The target was ferrous iron transport protein A from an Acholeplasmataceae bacterium: MRRIVLPKDKKVEDCFYIENDKVITLNNLKKNQIAKVLKIDIPSSTLRRRLLDMGLTKNTEVMVVNVAPFGSPITIKLRDYQLSVRKKDLENVIVEVIS

The starting antibody Fv, numbered sequentially along each chain, was: VH: QVQLQESGPGLVAPSQSLSITCTVSGFSLTSYEVNWVRQPPGKGLEWLGMISSSGNTAYNSALKSRLSISKDNSKSQVFLKMNSLHTDDTARYYCARVESFYIAYWGQGTTVTVSS VL: DIVLTQSPASLSASVGETVTITCRASGNVKNLLAWYQQKQGKSPQLLVYYISKLADGVPSRFSGSGSGTQYSLKINSLQPDDFGSYYCQHTDPPSTFGGGTKLEIK

Here is the predicted structure of the unmutated complex.
Amino acid sequence: MRRIVLPKDKKVEDCFYIENDKVITLNNLKKNQIAKVLKIDIPSSTLRRRLLDMGLTKNTEVMVVNVAPFGSPITIKLRDYQLSVRKKDLENVIVEVIS
Amino acid sequence: QVQLQESGPGLVAPSQSLSITCTVSGFSLTSYEVNWVRQPPGKGLEWLGMISSSGNTAYNSALKSRLSISKDNSKSQVFLKMNSLHTDDTARYYCARVESFYIAYWGQGTTVTVSS
Amino acid sequence: DIVLTQSPASLSASVGETVTITCRASGNVKNLLAWYQQKQGKSPQLLVYYISKLADGVPSRFSGSGSGTQYSLKINSLQPDDFGSYYCQHTDPPSTFGGGTKLEIK
């Protein structure tokens, strides 16, 4: 089995999430797809806290409702509101595609 | 346990206003959207409107001029008001909690009869 | 507002048969389509969400499918408990229900 060498501040289990075609990063979720947040794998505590405060918590379901003409920002729908977020800020939000 | 319970007037005269209270328990109204749905006797379900966790509302376009939905988060209550009642407004009225993007929990409903 | 047209409006079938109920949408439902079962005198109950996902506790003989403007609920091997009314819903506000399908014992 191939081992993945981690940066000092990451755990081994954080590197094994991408073995399933349904497990992707939120920045790659396509328009009208629905996914469940598995975790936010971000070293920066500021960005991680901001995303959690916006509601991107574990098990939250999200849908991409719009992608701006140049690919960013992305409008995502959560529970009862929508957020426009830069595509790059979602690159470490790990999700499982539901539909 | 998630519960929703509707309480309404039972009988109301035409042209008057309807007020129904949905009392919820087991969850916070600051975290979940609540929908209102009605069902006339022997007929299908009709979506009336919703109030989001943040207080935004949306309504059935055909009924929008007569509907108002509000809530009191501290009392765990959602309110439906409908003006200018007609006998066609006779129905069982439900409140329901939305889970993500679908209704998952329904109240038992309360029957409102609009008659002279 | 999106209009959902269900067919048939009523259907008679025997225990053990397979039935299909259809729901046609006037516009894009964006994967936000659900199915509910309502037994006489009871509140509706969720069967299917996101077109094809079964709600917890729903038997696997129920299945949802569809794309574009055409959606179906299929019930394999009907049981006595399956008789009642079925509704599709576009769940994105402003939301709409289909007109319903009453499934009766033959």
């Amino acid at each position: 089995m191939r081992r993945i060498v981690l940066p000092k501040d990451k755990k081994v289990e954080d590197c094994f999430y991408i073995e399933n075609d349904k497990v992707i990063t939120l920045n790659n979720l396509k328009k009208n797809q629905i996914a469940k947040v598995l975790k936010i794998d971000i070293p920066s505590s500021t960005l991680r806290r901001r995303l959690l405060d916006m509601g991107l918590t574990k098990n939250t379901e999200v849908m991409v409702v719009n992608v701006a003409p140049f690919g960013s920002p992305i409008t995502i729908k959560l529970r009862d509101y929508q957020l426009s977020v830069r595509k790059k800020d979602l690159e470490n939000v790990i999700v499982e595609v539901i539909s | 346990q998630v519960q929703l319970q509707e309480s309404g007037p039972g009988l109301v005269a035409p042209s008057q206003s309807l007020s129904i209270t949905c009392t919820v328990s087991g969850f916070s109204l600051t975290s979940y959207e609540v929908n209102w749905v009605r069902q006339p006797p022997g007929k299908g379900l009709e979506w009336l409107g919703m109030i989001s966790s943040s207080g935004n509302t949306a309504y059935n376009s055909a009924l929008k001029s007569r509907l108002s939905i509000s809530k009191d988060n501290s009392k765990s209550q959602v309110f439906l008001k409908m003006n200018s009642l007609h006998t066609d407004d006779t129905a069982r009225y439900y409140c329901a909690r939305v889970e993500s993007f679908y209704i998952a929990y329904w109240g038992q409903g309360t029957t409102v009869t609009v008659s002279s | 507002d999106i209009v959902l047209t269900q067919s048939p409006a009523s259907l008679s079938a025997s225990v053990g048969e397979t039935v299909t109920i259809t729901c046609r949408a006037s516009g894009n439902v964006k994967n936000l389509l659900a199915w509910y079962q309502q037994k006489q005198g009871k509140s509706p109950q969720l069967l299917v969400y996101y077109i094809s996902k079964l709600a917890d506790g729903v038997p696997s003989r129920f299945s949802g499918s569809g794309s574009g403007t055409q959606y179906s609920l299929k019930i394999n091997s009907l049981q006595p408990d399956d008789f009642g009314s079925y509704y599709c819903q576009h769940t994105d506000p402003p939301s709409t229900f289909g007109g319903g399908t009453k499934l009766e014992i033959k």

All structures and binding outcomes here were predicted by computation, not measured.

The first variant put isoleucine in place of light-chain Asp92, and predicted affinity was much lower. This CDR-L3 aspartate had formed a salt bridge with target Lys77, which a hydrocarbon side chain cannot do. The variant could not be placed reliably on the target, and the starting design remained the parent sequence.

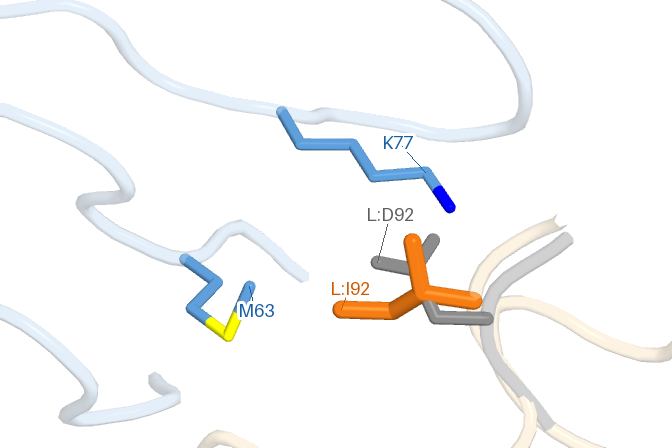
Isoleucine (orange) in place of light-chain Asp92 (gray), with target Met63 and Lys77 (blue). The close-ups each come from a single predicted structure, whose polar contacts are dashed; the text counts only contacts that most of the models share.

Glycines in place of both heavy-chain Phe101 and light-chain Tyr50 also gave much lower predicted affinity. Phe101, in CDR-H3, had lain against target Glu61, Val62, Met63, Lys77 and Leu78. Tyr50, in CDR-L2, had covered target Ile34, Glu61, Ile98 and Ser99 and hydrogen-bonded to Glu61. No convincing complex emerged without the rings, though their separate contributions could not be told apart.

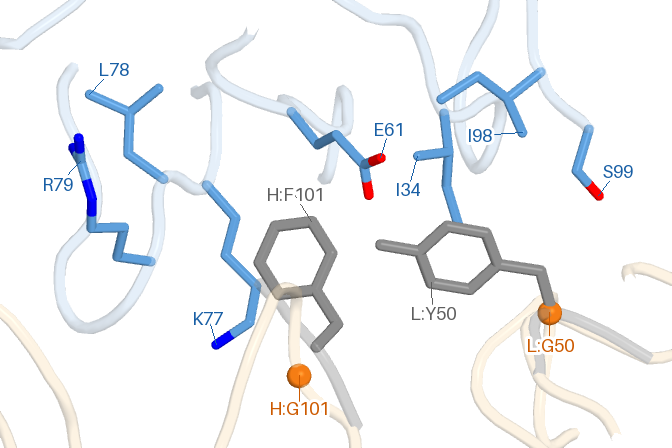
Glycines in place of heavy-chain Phe101 and light-chain Tyr50, overlaid on the parent pose near target Ile34, Glu61, Lys77 and Ile98.

With glycine in place of heavy-chain Ser31 and proline in place of light-chain Asn31, predicted affinity was lower. The CDR-H1 serine had no consistent contact, whereas the CDR-L1 asparagine had hydrogen-bonded to the backbone of target Asn32. Proline cannot donate a hydrogen bond, but with paired swaps and an uncertain binding mode, either could have been responsible.

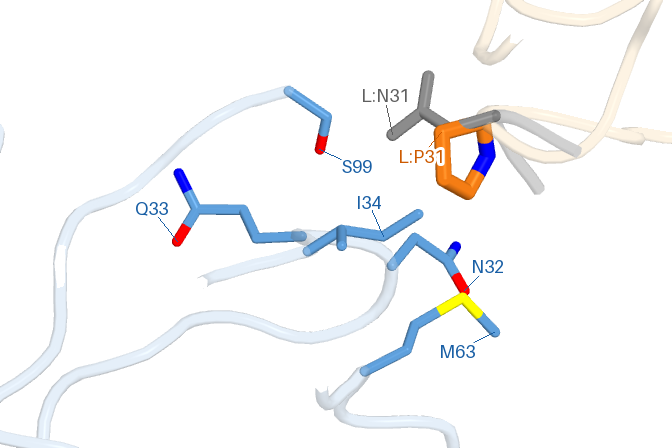
Proline in place of light-chain Asn31, near target Asn32, Gln33 and Ile34.

Valine in place of light-chain Tyr50 lowered predicted affinity sharply. No dependable pose was found. Valine is hydrophobic but probably too short to span target Ile34 and Ile98, and it has no hydroxyl to offer target Glu61.

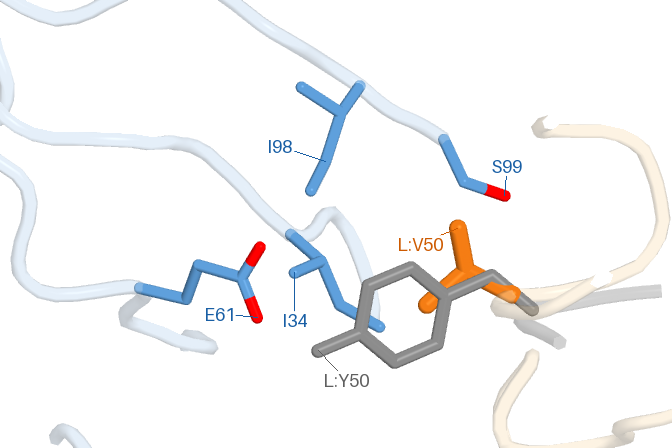
Valine in place of light-chain Tyr50, with target Ile34, Glu61, Ile98 and Ser99.

Asparagine in place of light-chain Tyr50 likewise gave much lower predicted affinity and left the docking unresolved. An amide can hydrogen-bond, but this short one apparently could not replace the reach and flat surface of the ring.

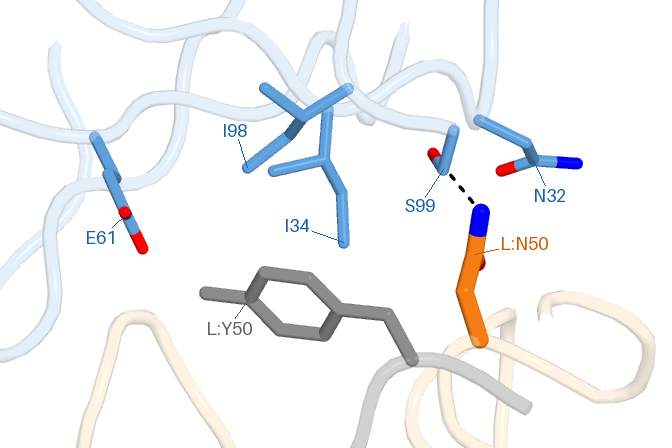
Asparagine in place of light-chain Tyr50, near target Asn32, Ile34, Glu61 and Ile98.

Glycine in place of heavy-chain Ser52 gave higher predicted affinity, and this variant became the parent sequence. The CDR-H2 serine had rested against Asp80, in a target loop, which the glycine only grazed. Heavy-chain Asn56 gained a hydrogen bond to the Asp80 backbone, while heavy-chain Ser54 lost its backbone bond to that residue and heavy-chain Glu33 brought a like charge close. Removing the side chain may have let CDR-H2 settle better around the aspartate, despite those costs.

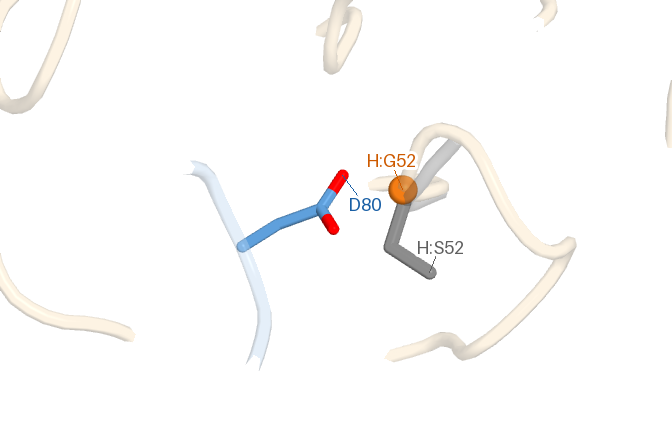
Glycine in place of heavy-chain Ser52, beside target Asp80.

Valine in place of the new heavy-chain Gly52 made predicted affinity much lower. The complex was no longer well defined, plausibly because a branched side chain crowded the approach of target Asp80.

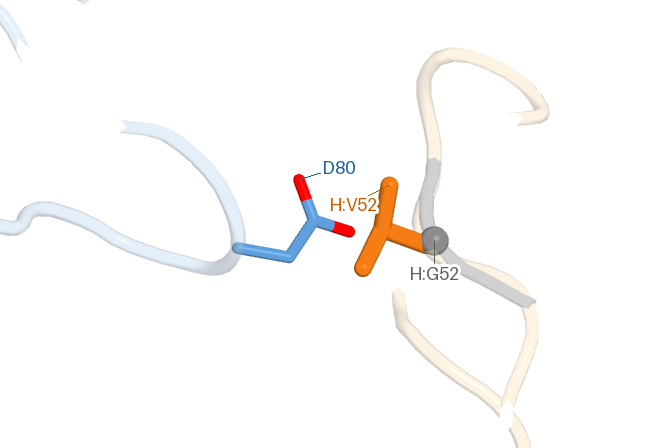
Valine in place of heavy-chain Gly52, overlaid on the parent pose beside target Asp80.

With serine in place of light-chain Leu32, predicted affinity fell steeply. This CDR-L1 leucine had leaned on target Met63, a hydrophobic pairing that a small polar residue would be unlikely to sustain. The variant's own contacts could not be read reliably.

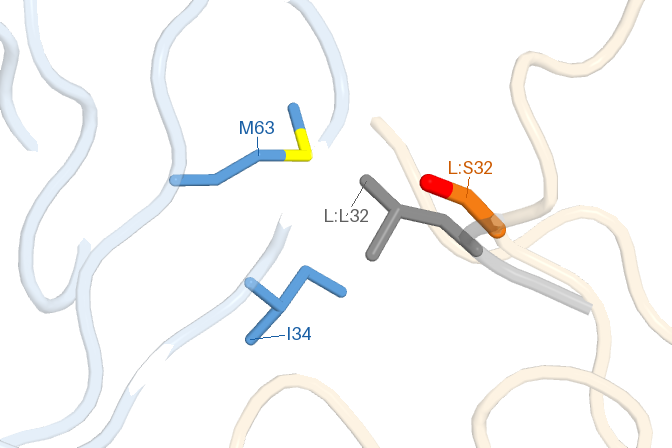
Serine in place of light-chain Leu32, overlaid on the parent pose with target Ile34 and Met63.

Valine in place of heavy-chain Phe101 gave much lower predicted affinity. In the parent sequence the ring touched target Glu61, Val62, Lys77, Leu78 and Arg79, and the variant found no trustworthy orientation. Hydrophobicity alone seemed insufficient for so broad a patch.

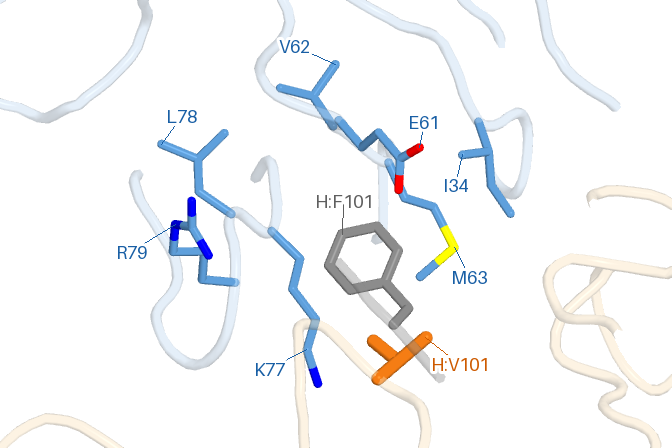
Valine in place of heavy-chain Phe101, with target Glu61 to Met63 and Lys77 to Arg79.

For tyrosine in place of light-chain Asp92, predicted affinity was lower. The ring lay against target Lys77 and the tyrosine hydrogen-bonded to target Gln82, but the salt bridge was gone. Taken with the isoleucine result, this suggested that pairing the lysine's charge was worth more than packing against it.

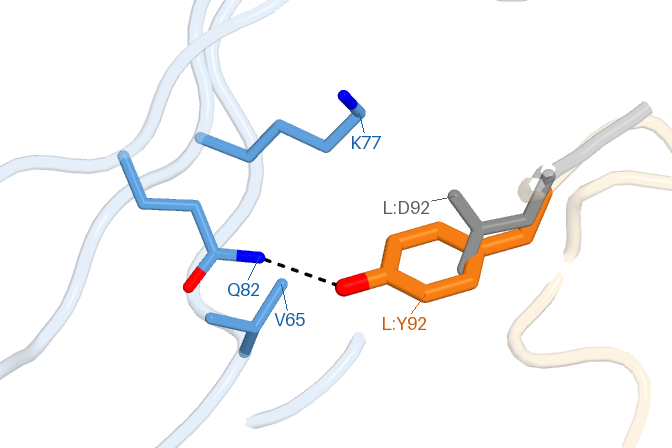
Tyrosine in place of light-chain Asp92, with target Val65, Lys77 and Gln82.

Glutamine in place of light-chain Tyr50 left predicted affinity much lower, with no clear binding mode. Its extra length over asparagine did not help, again pointing to a need for the aromatic ring.

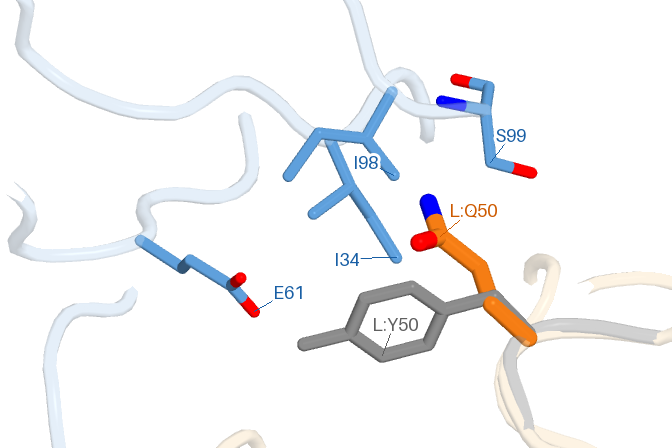
Glutamine in place of light-chain Tyr50, overlaid on the parent pose with target Ile34, Glu61, Ile98 and Ser99.

The next variant had threonine in place of heavy-chain Ser53 and arginine in place of heavy-chain Tyr102. Predicted affinity was higher, and both swaps entered the parent sequence. Threonine kept the serine's backbone and side-chain hydrogen bonds to target Asp80. In CDR-H3, the tyrosine had hardly reached target Glu61, whereas arginine formed a salt bridge with it, although heavy-chain Phe101 lost its packing against target Glu61 and Val62. The charge pair looked the likelier source of the gain, but this variant alone could not establish that.

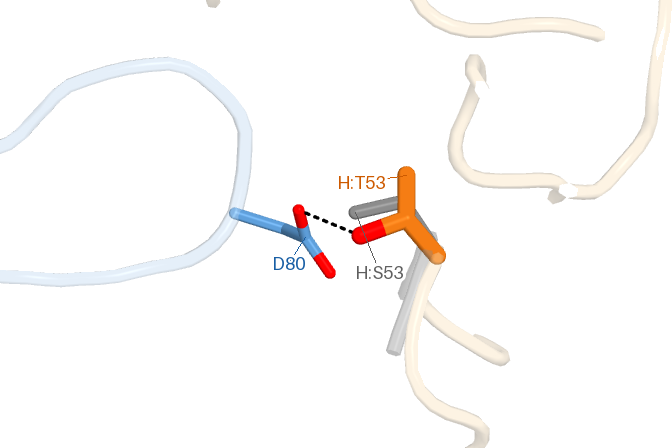
Threonine in place of heavy-chain Ser53, beside target Asp80.

Glycine in place of heavy-chain Ser100 raised predicted affinity and was carried forward. The swap gave up most of this CDR-H3 position's contact with target Glu61, and the gains appeared elsewhere. Heavy-chain Thr53 now met target Arg79, heavy-chain Ser54 hydrogen-bonded to target Asp80 through backbone and side chain, and heavy-chain Glu33 no longer sat close to that aspartate. A smaller, more flexible residue may have allowed the whole Fv to seat differently.

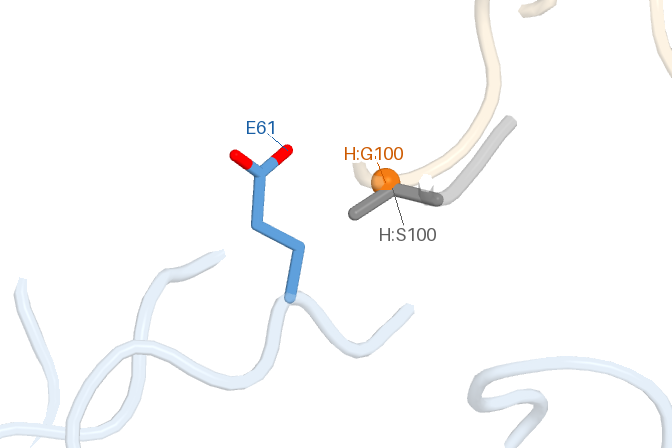
Glycine in place of heavy-chain Ser100, beside target Glu61.

With lysines in place of heavy-chain Met50 and Gly100, predicted affinity was much lower. Lys50, in CDR-H2, only brushed target Asp80, as the methionine had, while Lys100 packed against target Glu61 and formed a salt bridge. However, the newly gained contacts of heavy-chain Thr53 and Ser54 disappeared, and Thr53 and the like-charged heavy-chain Glu33 pressed against Asp80. The added bridge apparently did not offset this disturbance, which could not be assigned to either swap alone.

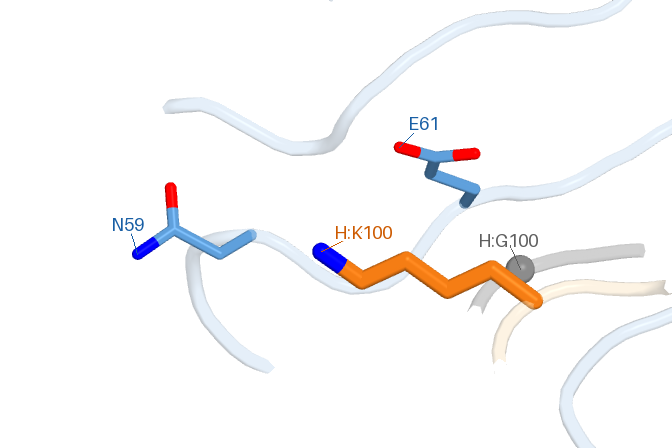
Lysine in place of heavy-chain Gly100, with target Asn59 and Glu61.

Valine in place of heavy-chain Arg102 brought a large drop in predicted affinity. The salt bridge to target Glu61 vanished, and valine made no lasting contact. Heavy-chain Thr53 also lost target Arg79, and heavy-chain Ser54 its bonds to target Asp80. New hydrogen bonds from heavy-chain Asn56 to Asp80 and from the light-chain Tyr50 backbone to target Ser99 evidently did not compensate.

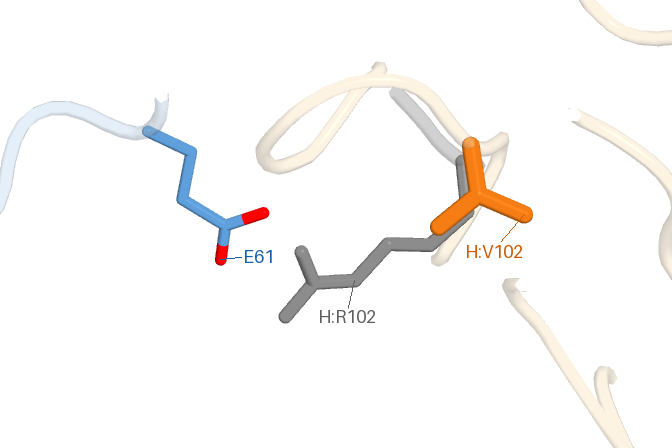
Valine in place of heavy-chain Arg102, beside target Glu61.

Restoring serine in place of heavy-chain Thr53 left predicted affinity about the same, and the parent sequence kept threonine. Serine retained the side-chain hydrogen bond to target Asp80 but lost the backbone bond and the contact with target Arg79, while the heavy-chain Gly55 backbone picked up a bond to Asp80. The threonine methyl group therefore seemed to matter little.

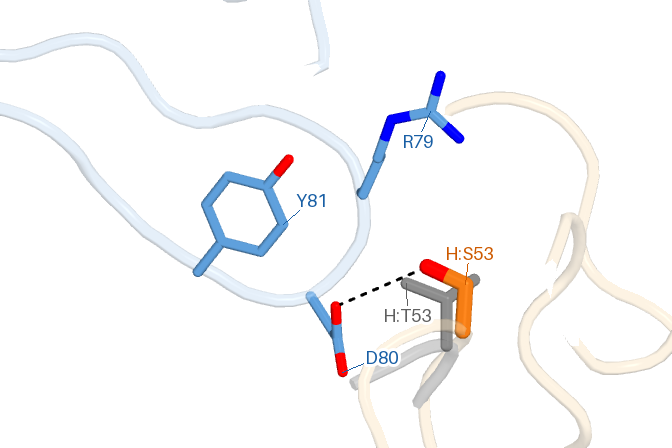
Serine in place of heavy-chain Thr53, with target Arg79, Asp80 and Tyr81.

Restoring tyrosine in place of heavy-chain Arg102 made predicted affinity much lower. Tyrosine merely skimmed target Glu61, and the same CDR-H2 contacts were lost as with valine. Together, the two reversions indicated that arginine had supplied the earlier paired gain, probably through its salt bridge.

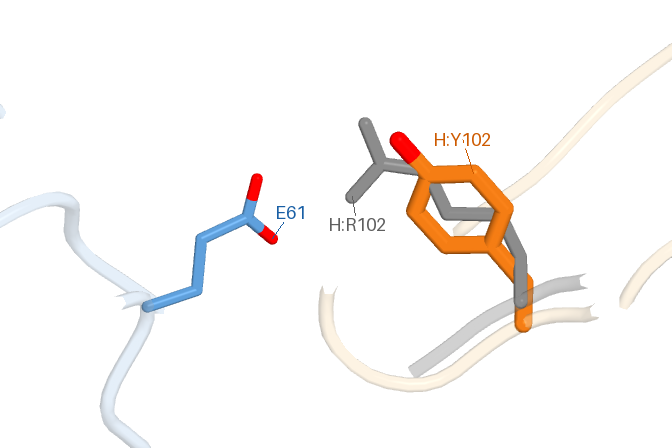
Tyrosine in place of heavy-chain Arg102, beside target Glu61.

Alanine in place of heavy-chain Gly52 gave lower predicted affinity. Alanine packed against target Asp80 and heavy-chain Asn56 gained a hydrogen bond there, but heavy-chain Thr53 lost its bonds to Asp80 and its contact with target Arg79. As serine, valine and alanine all trailed glycine, even a methyl group appeared to take up room the aspartate needed.

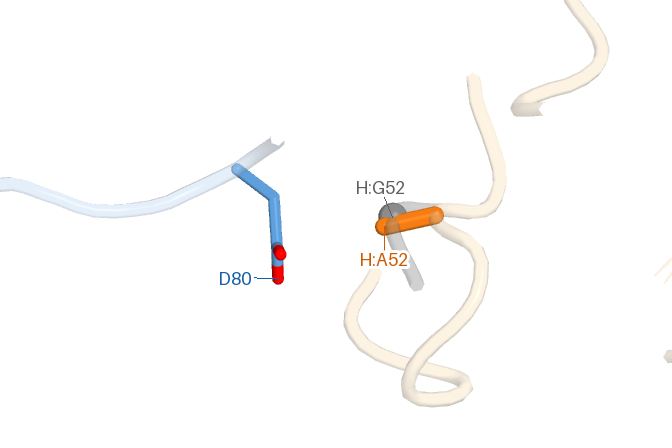
Alanine in place of heavy-chain Gly52, beside target Asp80.

The best design, with much higher predicted affinity than the start and a confidently modelled interface, carried heavy-chain Gly52, Thr53, Gly100 and Arg102 with an unchanged light chain: VH: QVQLQESGPGLVAPSQSLSITCTVSGFSLTSYEVNWVRQPPGKGLEWLGMIGTSGNTAYNSALKSRLSISKDNSKSQVFLKMNSLHTDDTARYYCARVEGFRIAYWGQGTTVTVSS VL: DIVLTQSPASLSASVGETVTITCRASGNVKNLLAWYQQKQGKSPQLLVYYISKLADGVPSRFSGSGSGTQYSLKINSLQPDDFGSYYCQHTDPPSTFGGGTKLEIK

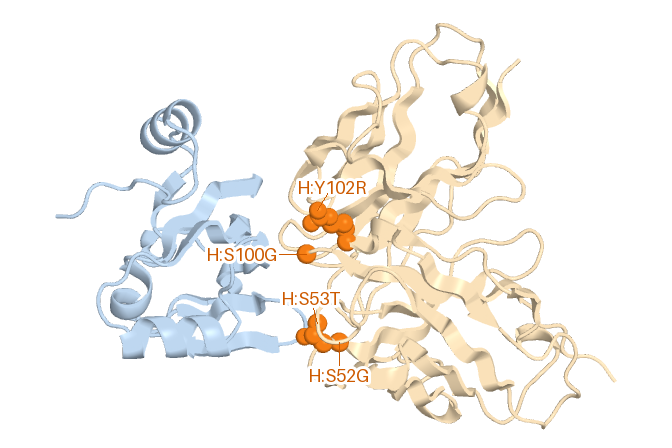
The final complex, with the target pale blue, the binder pale orange and the side chains that differ from the start as orange spheres.

For this target, the predictions favored aromatic rings at heavy-chain 101 and light-chain 50, covering the strands around target Ile34 and Glu61, with light-chain Leu32 against target Met63. They also favored complementary charges: heavy-chain Arg102 for target Glu61 and light-chain Asp92 for target Lys77. Target Asp80 was held by small hydrogen-bonding residues in the heavy chain, namely threonine or serine at 53, Ser54 and Asn56, while light-chain Asn31 bonded to the backbone of target Asn32. Glycine did best at heavy-chain 52 and 100, apparently by leaving room for CDR-H2 to engage. The predictions argued against shrinking the aromatic or leucine anchors, neutralizing either salt bridge, or adding a local contact at the expense of the hydrogen bonds around target Asp80.